Mutating a minibinder against bacteriophage lambda head decoration protein D

The starting design was a 66-residue minibinder, two helices joined by a loop, modelled against bacteriophage lambda head decoration protein D. All structures, and all gains, losses and neutral effects described here, were computed rather than measured.

Target sequence: MTVFKDGPRTAEYLISEAGGHRSRETGALAAGIVGELPPGSVLGKVTVGGAFKLYNPTANDGSEVVARILFEGGGAGDVRTMTARDSEVKASKLTWFAGATANQIATGVAALAALGIIVR

Starting design: SMMMLEEEERELDQFFRDQMALWERKLRKGEYGEMTPEGLLEFMRRLKENYEAMKRRILERKRAAQ

A model of the two together, with the target as the first chain:
């Protein structure tokens, strides 16, 4: 019997990416994260310390700027692979911050495009 | 209801004003992360387009709710 992992899977959001490893970088998830963020979480970079947490366009700690998409699931303090640029991704496989409105999601999609990450 | 749509519109307008102010400040300070200059200009244009599109939809829904 094959064991299935419920919910988003590693790299499931990814349609295509630039050749080699040019589209990916590693980064640390912020210490204050509760639980585990799924693959496909849209992340911003906290200016102080440079760790990553969920993007929120109303934040004021740096995470109001989209920076990455989480490639593999992780929680507080984990070092993880992340999509940083030059990719196409599935809209339905991205995870946004809790309470995000349609307008806020559209803002995040536009910001991803500015990094060269196209949401389809 | 009309009251919910008016609240939604106020929230949309406030979010757009705040985002424009934030990004104009970030542009002046060069604080746009890893975006290319072309990407940043396109992002700012999309912010306005998204706002205008969502505003139109709210106004249409308000007219239909009258």
């Amino acid at each position: 019997m094959t064991v299935f992992k419920d919910g988003p899977r590693t790299a499931e959001y990814l349609i295509s990416e630039a050749g080699g490893h040019r589209s990916r970088e590693t980064g640390a998830l912020a210490a204050g994260i509760v639980g585990e963020l799924p693959p496909g979480s849209v992340l911003g970079k906290v200016t102080v310390g440079g760790a990553f947490k969920l993007y929120n366009p109303t934040a004021n700690d740096g995470s109001e700027v989209v920076a990455r998409i989480l490639f593999e699931g992780g929680g507080a303090g984990d070092v993880r692979t992340m999509t940083a640029r030059d990719s196409e991704v599935k809209a339905s496989k991205l995870t946004w911050f809790a309470g995000a409105t349609a307008n806020q999601i559209a803002t995040g999609v536009a910001a991803l495009a500015a990094l060269g990450i196209i949401v389809r | 209801s009309m009251m919910m749509l008016e609240e939604e519109e106020r929230e949309l307008d406030q979010f757009f004003r705040d985002q424009m102010a934030l990004w104009e400040r970030k542009l002046r300070k060069g604080e746009y992360g890893e975006m290319t200059p072309e990407g940043l200009l396109e992002f700012m244009r999309r912010l306005k387009e998204n706002y205008e599109a969502m505003k139109r939809r709210i106004l249409e829904r308000k007219r239909a709710a009258q």

The binder's second helix lay along a target helix, with Phe43 against the target's Thr107, Ala110 and Ala111. Beside it, binder Arg46 packed on target Ala110, Leu47 on Thr107, and Met54 on Ala102 and Asn103. From the first helix, Leu12 met target Asn103, while Phe15 bridged the target's helix and its loop residue Pro57. Binder Gln19 hydrogen-bonded to the Pro57 backbone, Trp23 rested on target Val65, and Lys26 formed a salt bridge with target Glu64. In the binder's loop, Met35 covered target Ala111 and Ala114, and Glu34 paired with target Arg68 and Arg85, close to the like charge of target Glu25.

The first mutant changed the binder's Asp18 to Lys, Phe43 to Ile and Asn50 to Phe. Predicted binding was greatly reduced, and no reliable pose emerged. Asp18 had made no steady target contact, and Asn50 had only grazed the target helix. Phe43 had covered a patch of small side chains, which a shorter, branched isoleucine may cover poorly, although the three effects could not be separated.

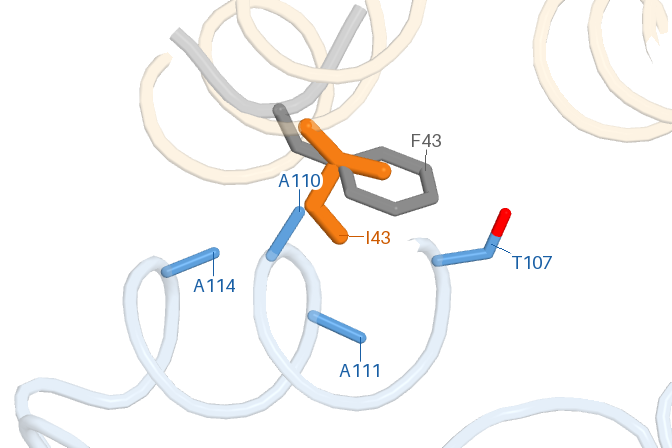
Phe43 to Ile is shown beside target Thr107, Ala110, Ala111 and Ala114, with the old side chain gray, the new one orange and the target's residues blue. Throughout, dashed lines are the polar contacts of just the one model drawn; the text follows the consensus of the predictions, so the two can differ.

Glu11 to Asn with Asp18 to Lys, both in the binder's first helix, was predicted to weaken binding severely. Neither original residue had touched the target consistently, so contacts did not explain why the mutant had no dependable pose. Both mutations removed a negative charge, which may have disturbed the binder's own charge balance.

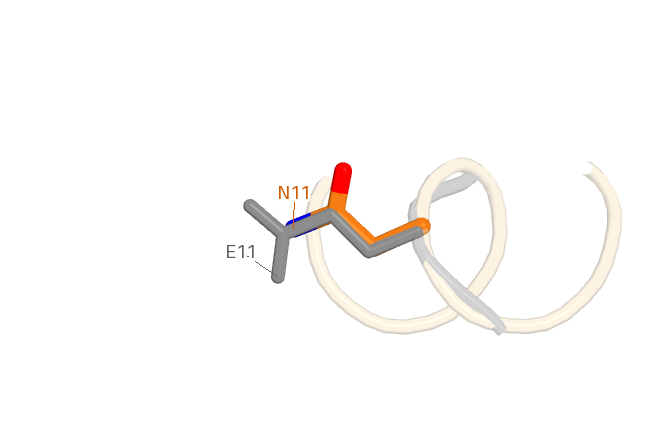
Glu11 to Asn is laid onto the earlier design's pose, with no target residue close enough to draw.

With Lys29 to Glu in the first helix and Leu40 to Val in the second, predicted binding was improved. Neither position made steady target contact before or after. The charge reversal or the smaller hydrophobic side chain may have helped indirectly, but the contacts gave no explanation. Both mutations were carried forward in the best design so far.

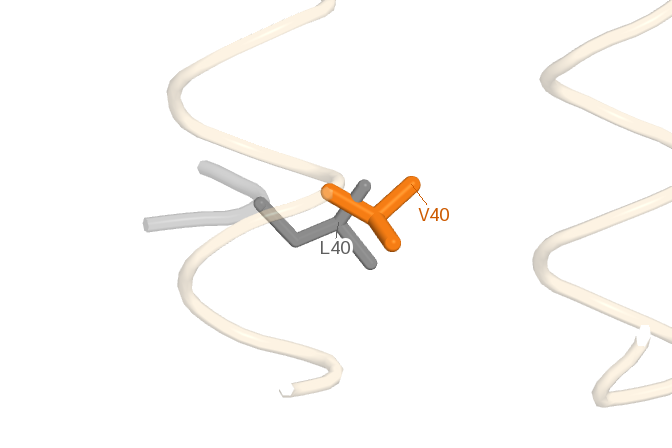
Leu40 to Val is shown with no target residue near enough to draw.

Pairing Glu11 to Asn with Glu60 to Ala reduced predicted binding sharply. Both positions stayed clear of the target, leaving no lost contact to blame. Glu11 to Asn had now appeared in two poor mutants, and asparagine favors helices less than glutamate does, but its role remained a suspicion.

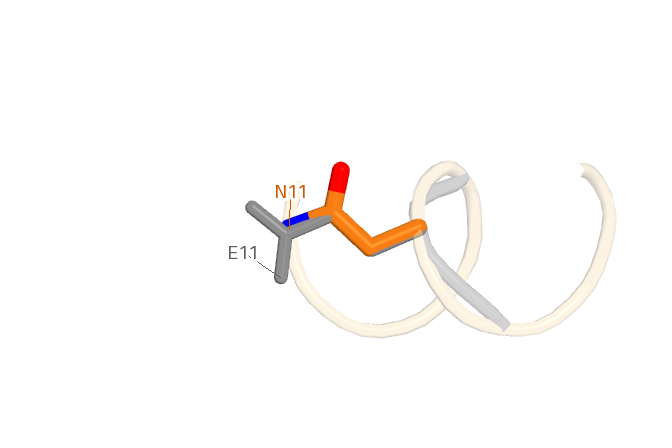
Glu11 to Asn appears without target residues, as none lies close enough.

The next mutant combined Glu34 to Tyr, Phe43 to Val and Met54 to Leu. It was predicted to bind far more weakly than the best design so far and could not be placed with confidence. Tyrosine could not replace the salt bridge from Glu34 to target Arg68, and valine offered much less surface than Phe43 to the target helix. Leucine also reshaped the side chain that had met target Asn103. Any of these could have contributed.

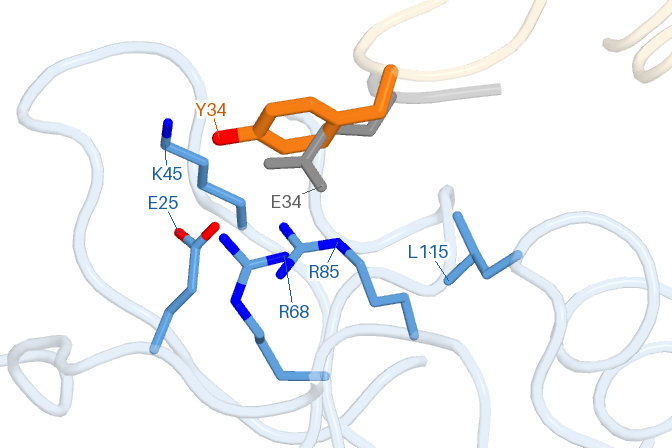
Glu34 to Tyr is laid onto the earlier design's pose near target Glu25, Lys45, Arg68, Arg85 and Leu115.

Thr36 to Ser together with Asn50 to Phe brought a large reduction in predicted binding. Loop position 36 stayed out of contact. Where Asn50 had brushed the target helix, Phe50 packed on target Ala106; binder Arg46 also gained target Ala113, and Glu34 gained a salt bridge to target Lys45. However, binder Leu12 lost target Asn103, and Phe15 lost target Pro57 and Thr58. The bulky ring may have tilted the binder, buying new contacts at the expense of those on the first helix.

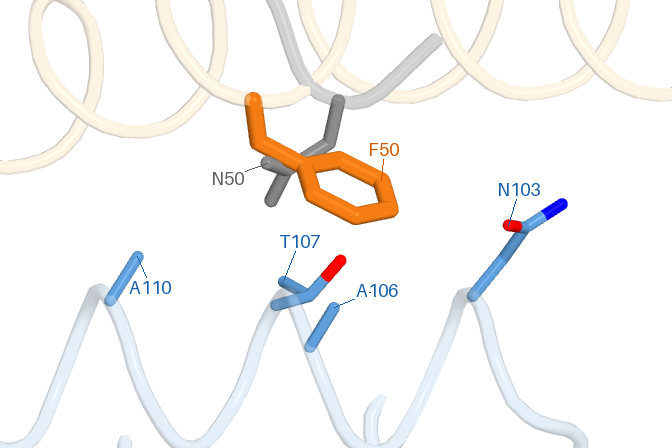
Asn50 to Phe is shown with target Asn103, Ala106, Thr107 and Ala110.

Met4 to Ala, Leu47 to Met and Ala53 to Gly were together predicted to strengthen binding. Only position 47 touched the target, packing on Thr107 both before and after. Flexible, unbranched methionine may have fitted that threonine more comfortably, but no new partner appeared and the gain could not be assigned to one mutation. All three joined Glu29 and Val40 in the best design so far.

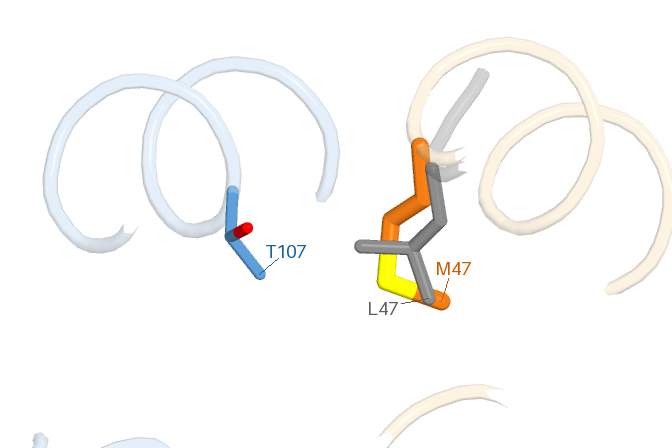
Leu47 to Met is shown against target Thr107.

When Phe15 to Val, Leu22 to Phe and Glu34 to Asp were combined, predicted binding fell steeply, and the binder took a different pose. Phe15 had spanned target Pro57, Thr58, Asn103, Gln104 and Thr107, whereas Val15 lay against target Thr26, Gly27, Ala28 and Val79. Position 22 went from skimming target Pro57 and Glu64 to packing on target Val48 and Gly49. Asp34 kept the charge but not the salt bridge to target Arg68. The smaller side chains at 15 and 34 may have been too short to hold the original site.

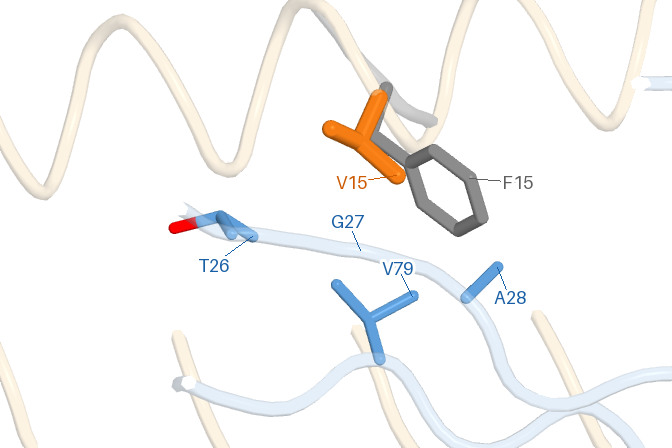
Phe15 to Val is shown near target Thr26, Gly27, Ala28 and Val79, with the old binder laid onto the new pose.

A mutant carrying Leu22 to Phe, Lys26 to Ala and Phe43 to Met also had greatly reduced predicted binding, with no trustworthy pose. Alanine could supply neither the charge that Lys26 had offered target Glu64 nor its packing on target Val65. Methionine kept position 43 hydrophobic but lacked the flat ring, while Phe22 added bulk at the rim of the interface.

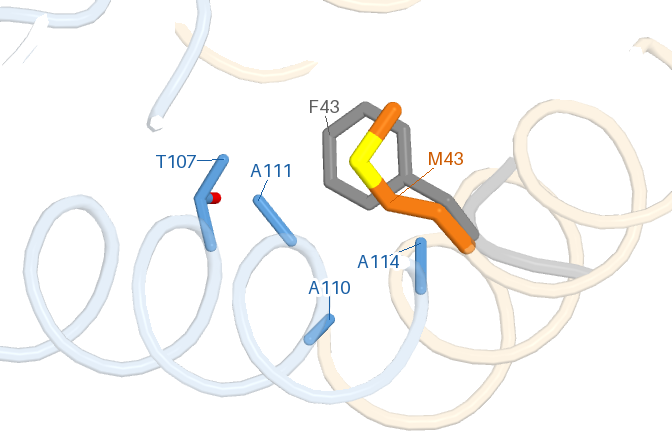
Phe43 to Met is laid onto the earlier design's pose by target Thr107, Ala110, Ala111 and Ala114.

Phe15 to Tyr, Leu22 to Phe and Gly33 to Ala were predicted to weaken binding greatly and left the pose unresolved. Tyrosine kept the ring but added a hydroxyl, which may have lacked room between the target's loop and helix. Gly33 had only brushed target Val65, though alanine could have restricted the binder's loop. Phe22 was shared with the previous two mutants, so tyrosine could not be singled out.

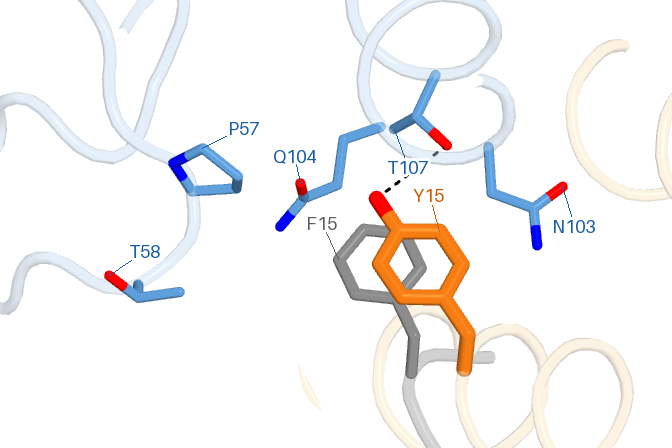
Phe15 to Tyr is shown among target Pro57, Thr58, Asn103, Gln104 and Thr107.

Predicted binding dropped heavily with Phe15 to Ser, Gly39 to Leu and Phe43 to Trp, and no reliable placement was found. Serine removed most of the side chain bridging target Pro57 and the target helix. Meanwhile, leucine added bulk where Gly39 had lightly touched target Ala114, and tryptophan enlarged the neighboring ring. The mutant probably underfilled one part of the interface and crowded another.

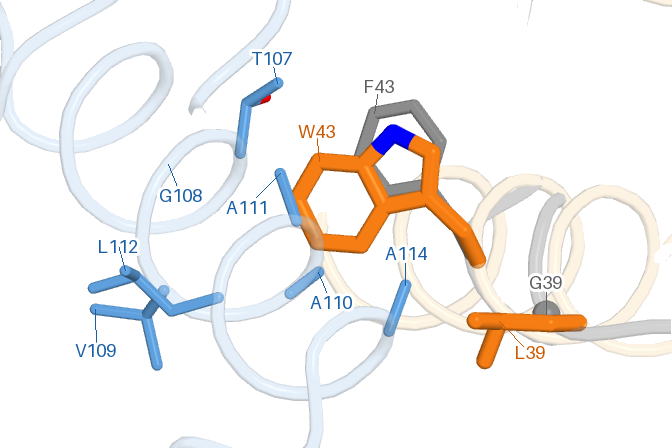
Phe43 to Trp and Gly39 to Leu are laid onto the earlier design's pose along target Thr107, Ala110, Ala111 and Ala114.

Thr36 to Ser with Phe43 to Ile left predicted binding far weaker and the pose uncertain. Only Phe43 had been in steady contact, so losing its cover over target Thr107, Ala110 and Ala111 was the likelier cause.

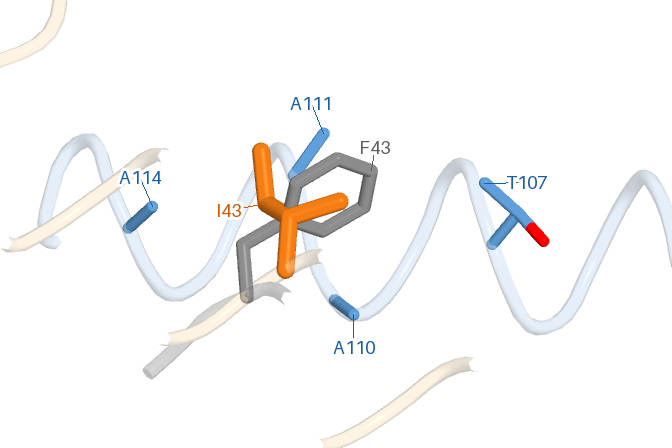
Phe43 to Ile is shown with target Thr107, Ala110, Ala111 and Ala114.

Asp18 to Lys with Phe43 to Ile was likewise predicted to weaken binding severely, again without a dependable pose. Asp18 had no steady target partner. The recurrence of Ile43 pointed toward a need for the ring, although Lys18 had also appeared in a poor mutant that kept Phe43.

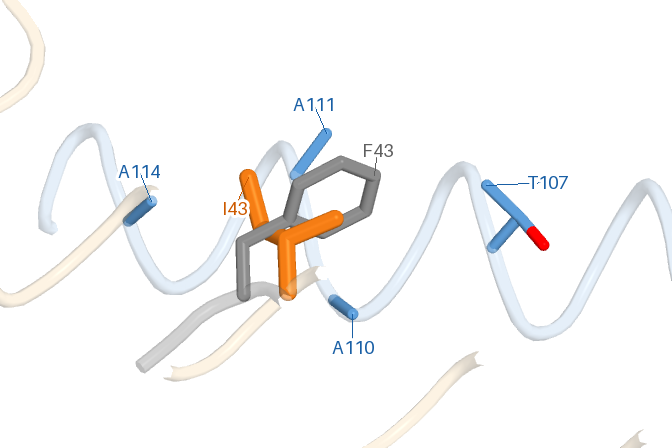
Phe43 to Ile is drawn facing target Thr107, Ala110, Ala111 and Ala114.

The combination of Gln19 to His, Tyr32 to Asp and Arg46 to Leu greatly reduced predicted binding and yielded no credible pose. Histidine can donate a hydrogen bond, but its rigid ring may not have reached the target's Pro57 backbone as glutamine had. Asp32 put a charge where tyrosine had grazed target Val65, and Leu46 shortened the side chain lying on target Ala110.

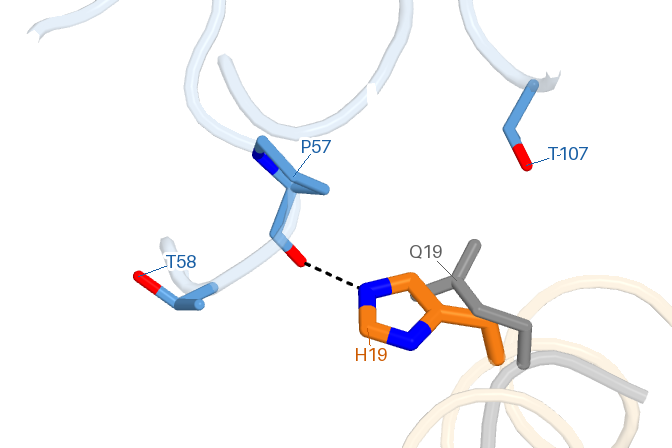
Gln19 to His is shown near target Pro57, Thr58 and Thr107.

For Phe15 to His, Gln19 to Ile and Met54 to Tyr, predicted binding was much reduced, and the binder could not be placed reliably. Histidine offered a smaller, more polar ring than Phe15, and the isoleucine side chain could not hydrogen-bond to target Pro57. Tyrosine replaced the flexible methionine on target Asn103 with a rigid ring. Each was a plausible cost.

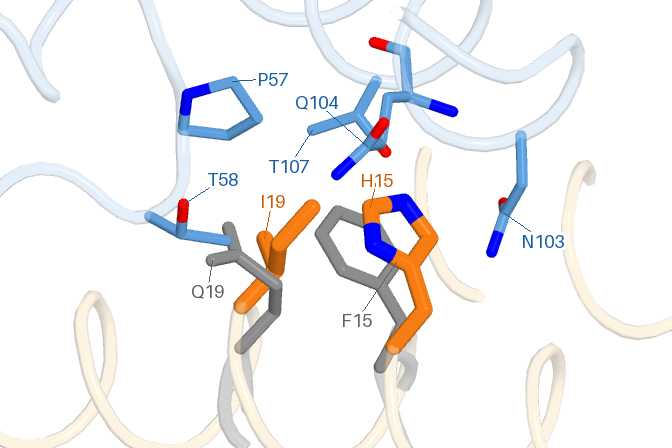
Phe15 to His and Gln19 to Ile are laid onto the earlier design's pose by target Pro57, Thr58, Asn103, Gln104 and Thr107.

Asp18 to Lys with Thr36 to Ser was predicted to weaken binding, though less drastically. Neither position held a target contact before or after, so the contacts did not account for the decline. Each mutation had fared much worse when paired with Phe43 to Ile, which strengthened the inference that the ring at 43 mattered.

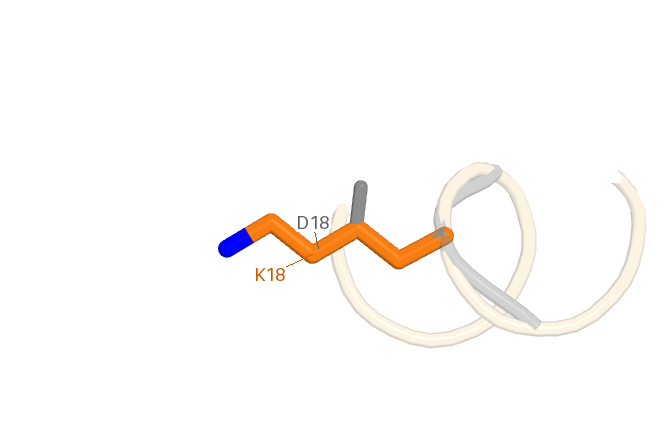
Asp18 to Lys is shown with no target residue within drawing range.

Lys26 to Arg, Met54 to Glu and Arg57 to Glu produced a large loss of predicted binding. Arg26 preserved the salt bridge to target Glu64 and the packing on target Val65, and binder position 57 stayed out of contact. Glu54, however, only skimmed target Asn103, on which methionine had packed. Binder Phe15 lost Asn103 too, while Met35 gained target Leu115. A charged side chain at 54 may have loosened that end of the interface.

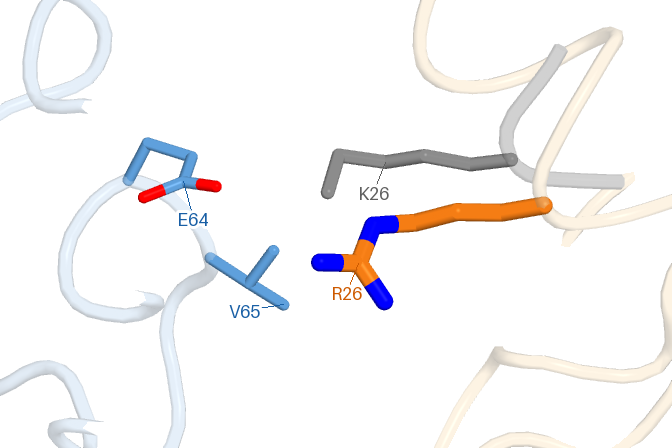
Lys26 to Arg is shown with target Glu64 and Val65.

With Gln19 to Asp, Lys26 to Thr and Tyr32 to His, predicted binding was sharply reduced and no firm pose remained. Aspartate is shorter than glutamine and normally cannot donate a hydrogen bond, making it a poor partner for the backbone carbonyl of target Pro57. Threonine could not form a salt bridge with target Glu64, and histidine altered a marginal contact with target Val65. Losing both polar links probably mattered most.

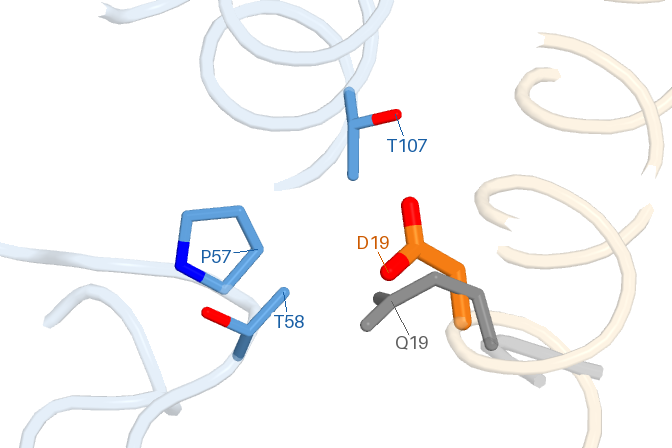
Gln19 to Asp is laid onto the earlier design's pose near target Pro57, Thr58 and Thr107.

Met47 to Arg, Asn50 to Gln and Met54 to Ile were predicted to weaken binding greatly, and the pose was again unresolved. Arginine introduced a charge where methionine had packed on target Thr107. Glutamine lengthened a side chain already brushing the target helix, and branched isoleucine may have fallen short of target Asn103. Their separate effects were unknown.

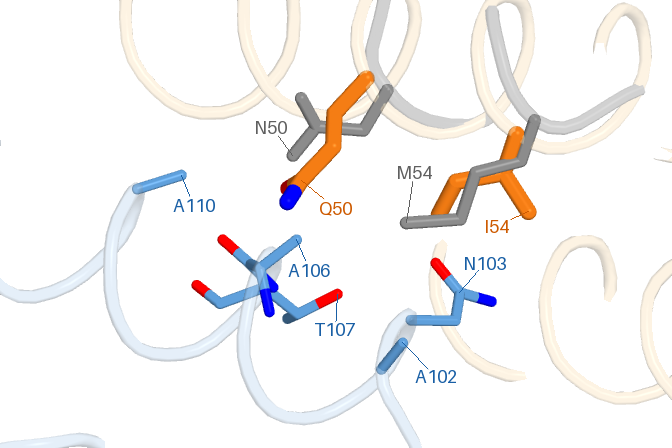
Met54 to Ile and Asn50 to Gln are laid onto the earlier design's pose along target Ala102, Asn103, Ala106, Thr107 and Ala110.

The best design overall carried Met4 to Ala, Lys29 to Glu, Leu40 to Val, Leu47 to Met and Ala53 to Gly. Its predicted binding was greatly improved over the start, and its interface was modelled with confidence. Only position 47 among these touched the target, so the contacts left much of the gain unexplained.

Final design: SMMALEEEERELDQFFRDQMALWERKLREGEYGEMTPEGVLEFMRRMKENYEGMKRRILERKRAAQ

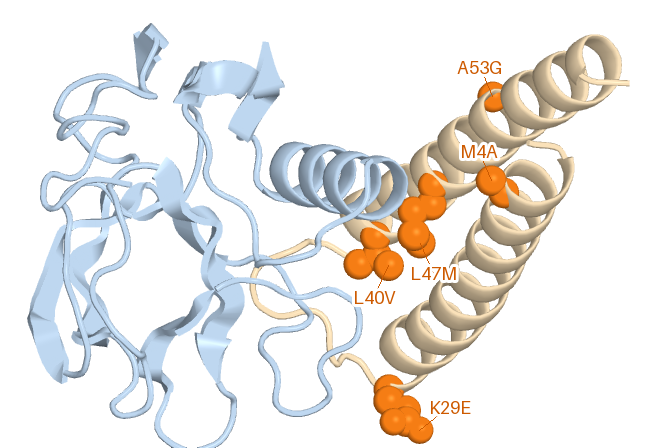
The whole final complex is shown with the target pale blue, the binder pale orange and the side chains that differ from the start as orange spheres.

For this target, the predictions favored two phenylalanines on the binder: Phe15 between the target's Pro57 loop and helix, and Phe43 over target Thr107, Ala110 and Ala111. Around them they favored uncharged, hydrophobic packing, with Leu12 and Met54 on target Asn103, Met47 on Thr107, Trp23 on Val65, and Met35 on Ala111 and Ala114, joined by the long side chain of Arg46 on Ala110. The preferred polar links were binder Gln19 as a donor to the target's Pro57 backbone, a long positive side chain such as Lys26 for target Glu64, and Glu34 for target Arg68.

The predictions argued against replacing either phenylalanine, removing those polar links, adding bulk at binder positions 22, 39 or 50, or placing charges at 47 or 54. They also disfavored mutants that removed Glu11 or Asp18, although neither steadily touched the target. Because every mutant combined mutations, these preferences remained inferences from combinations.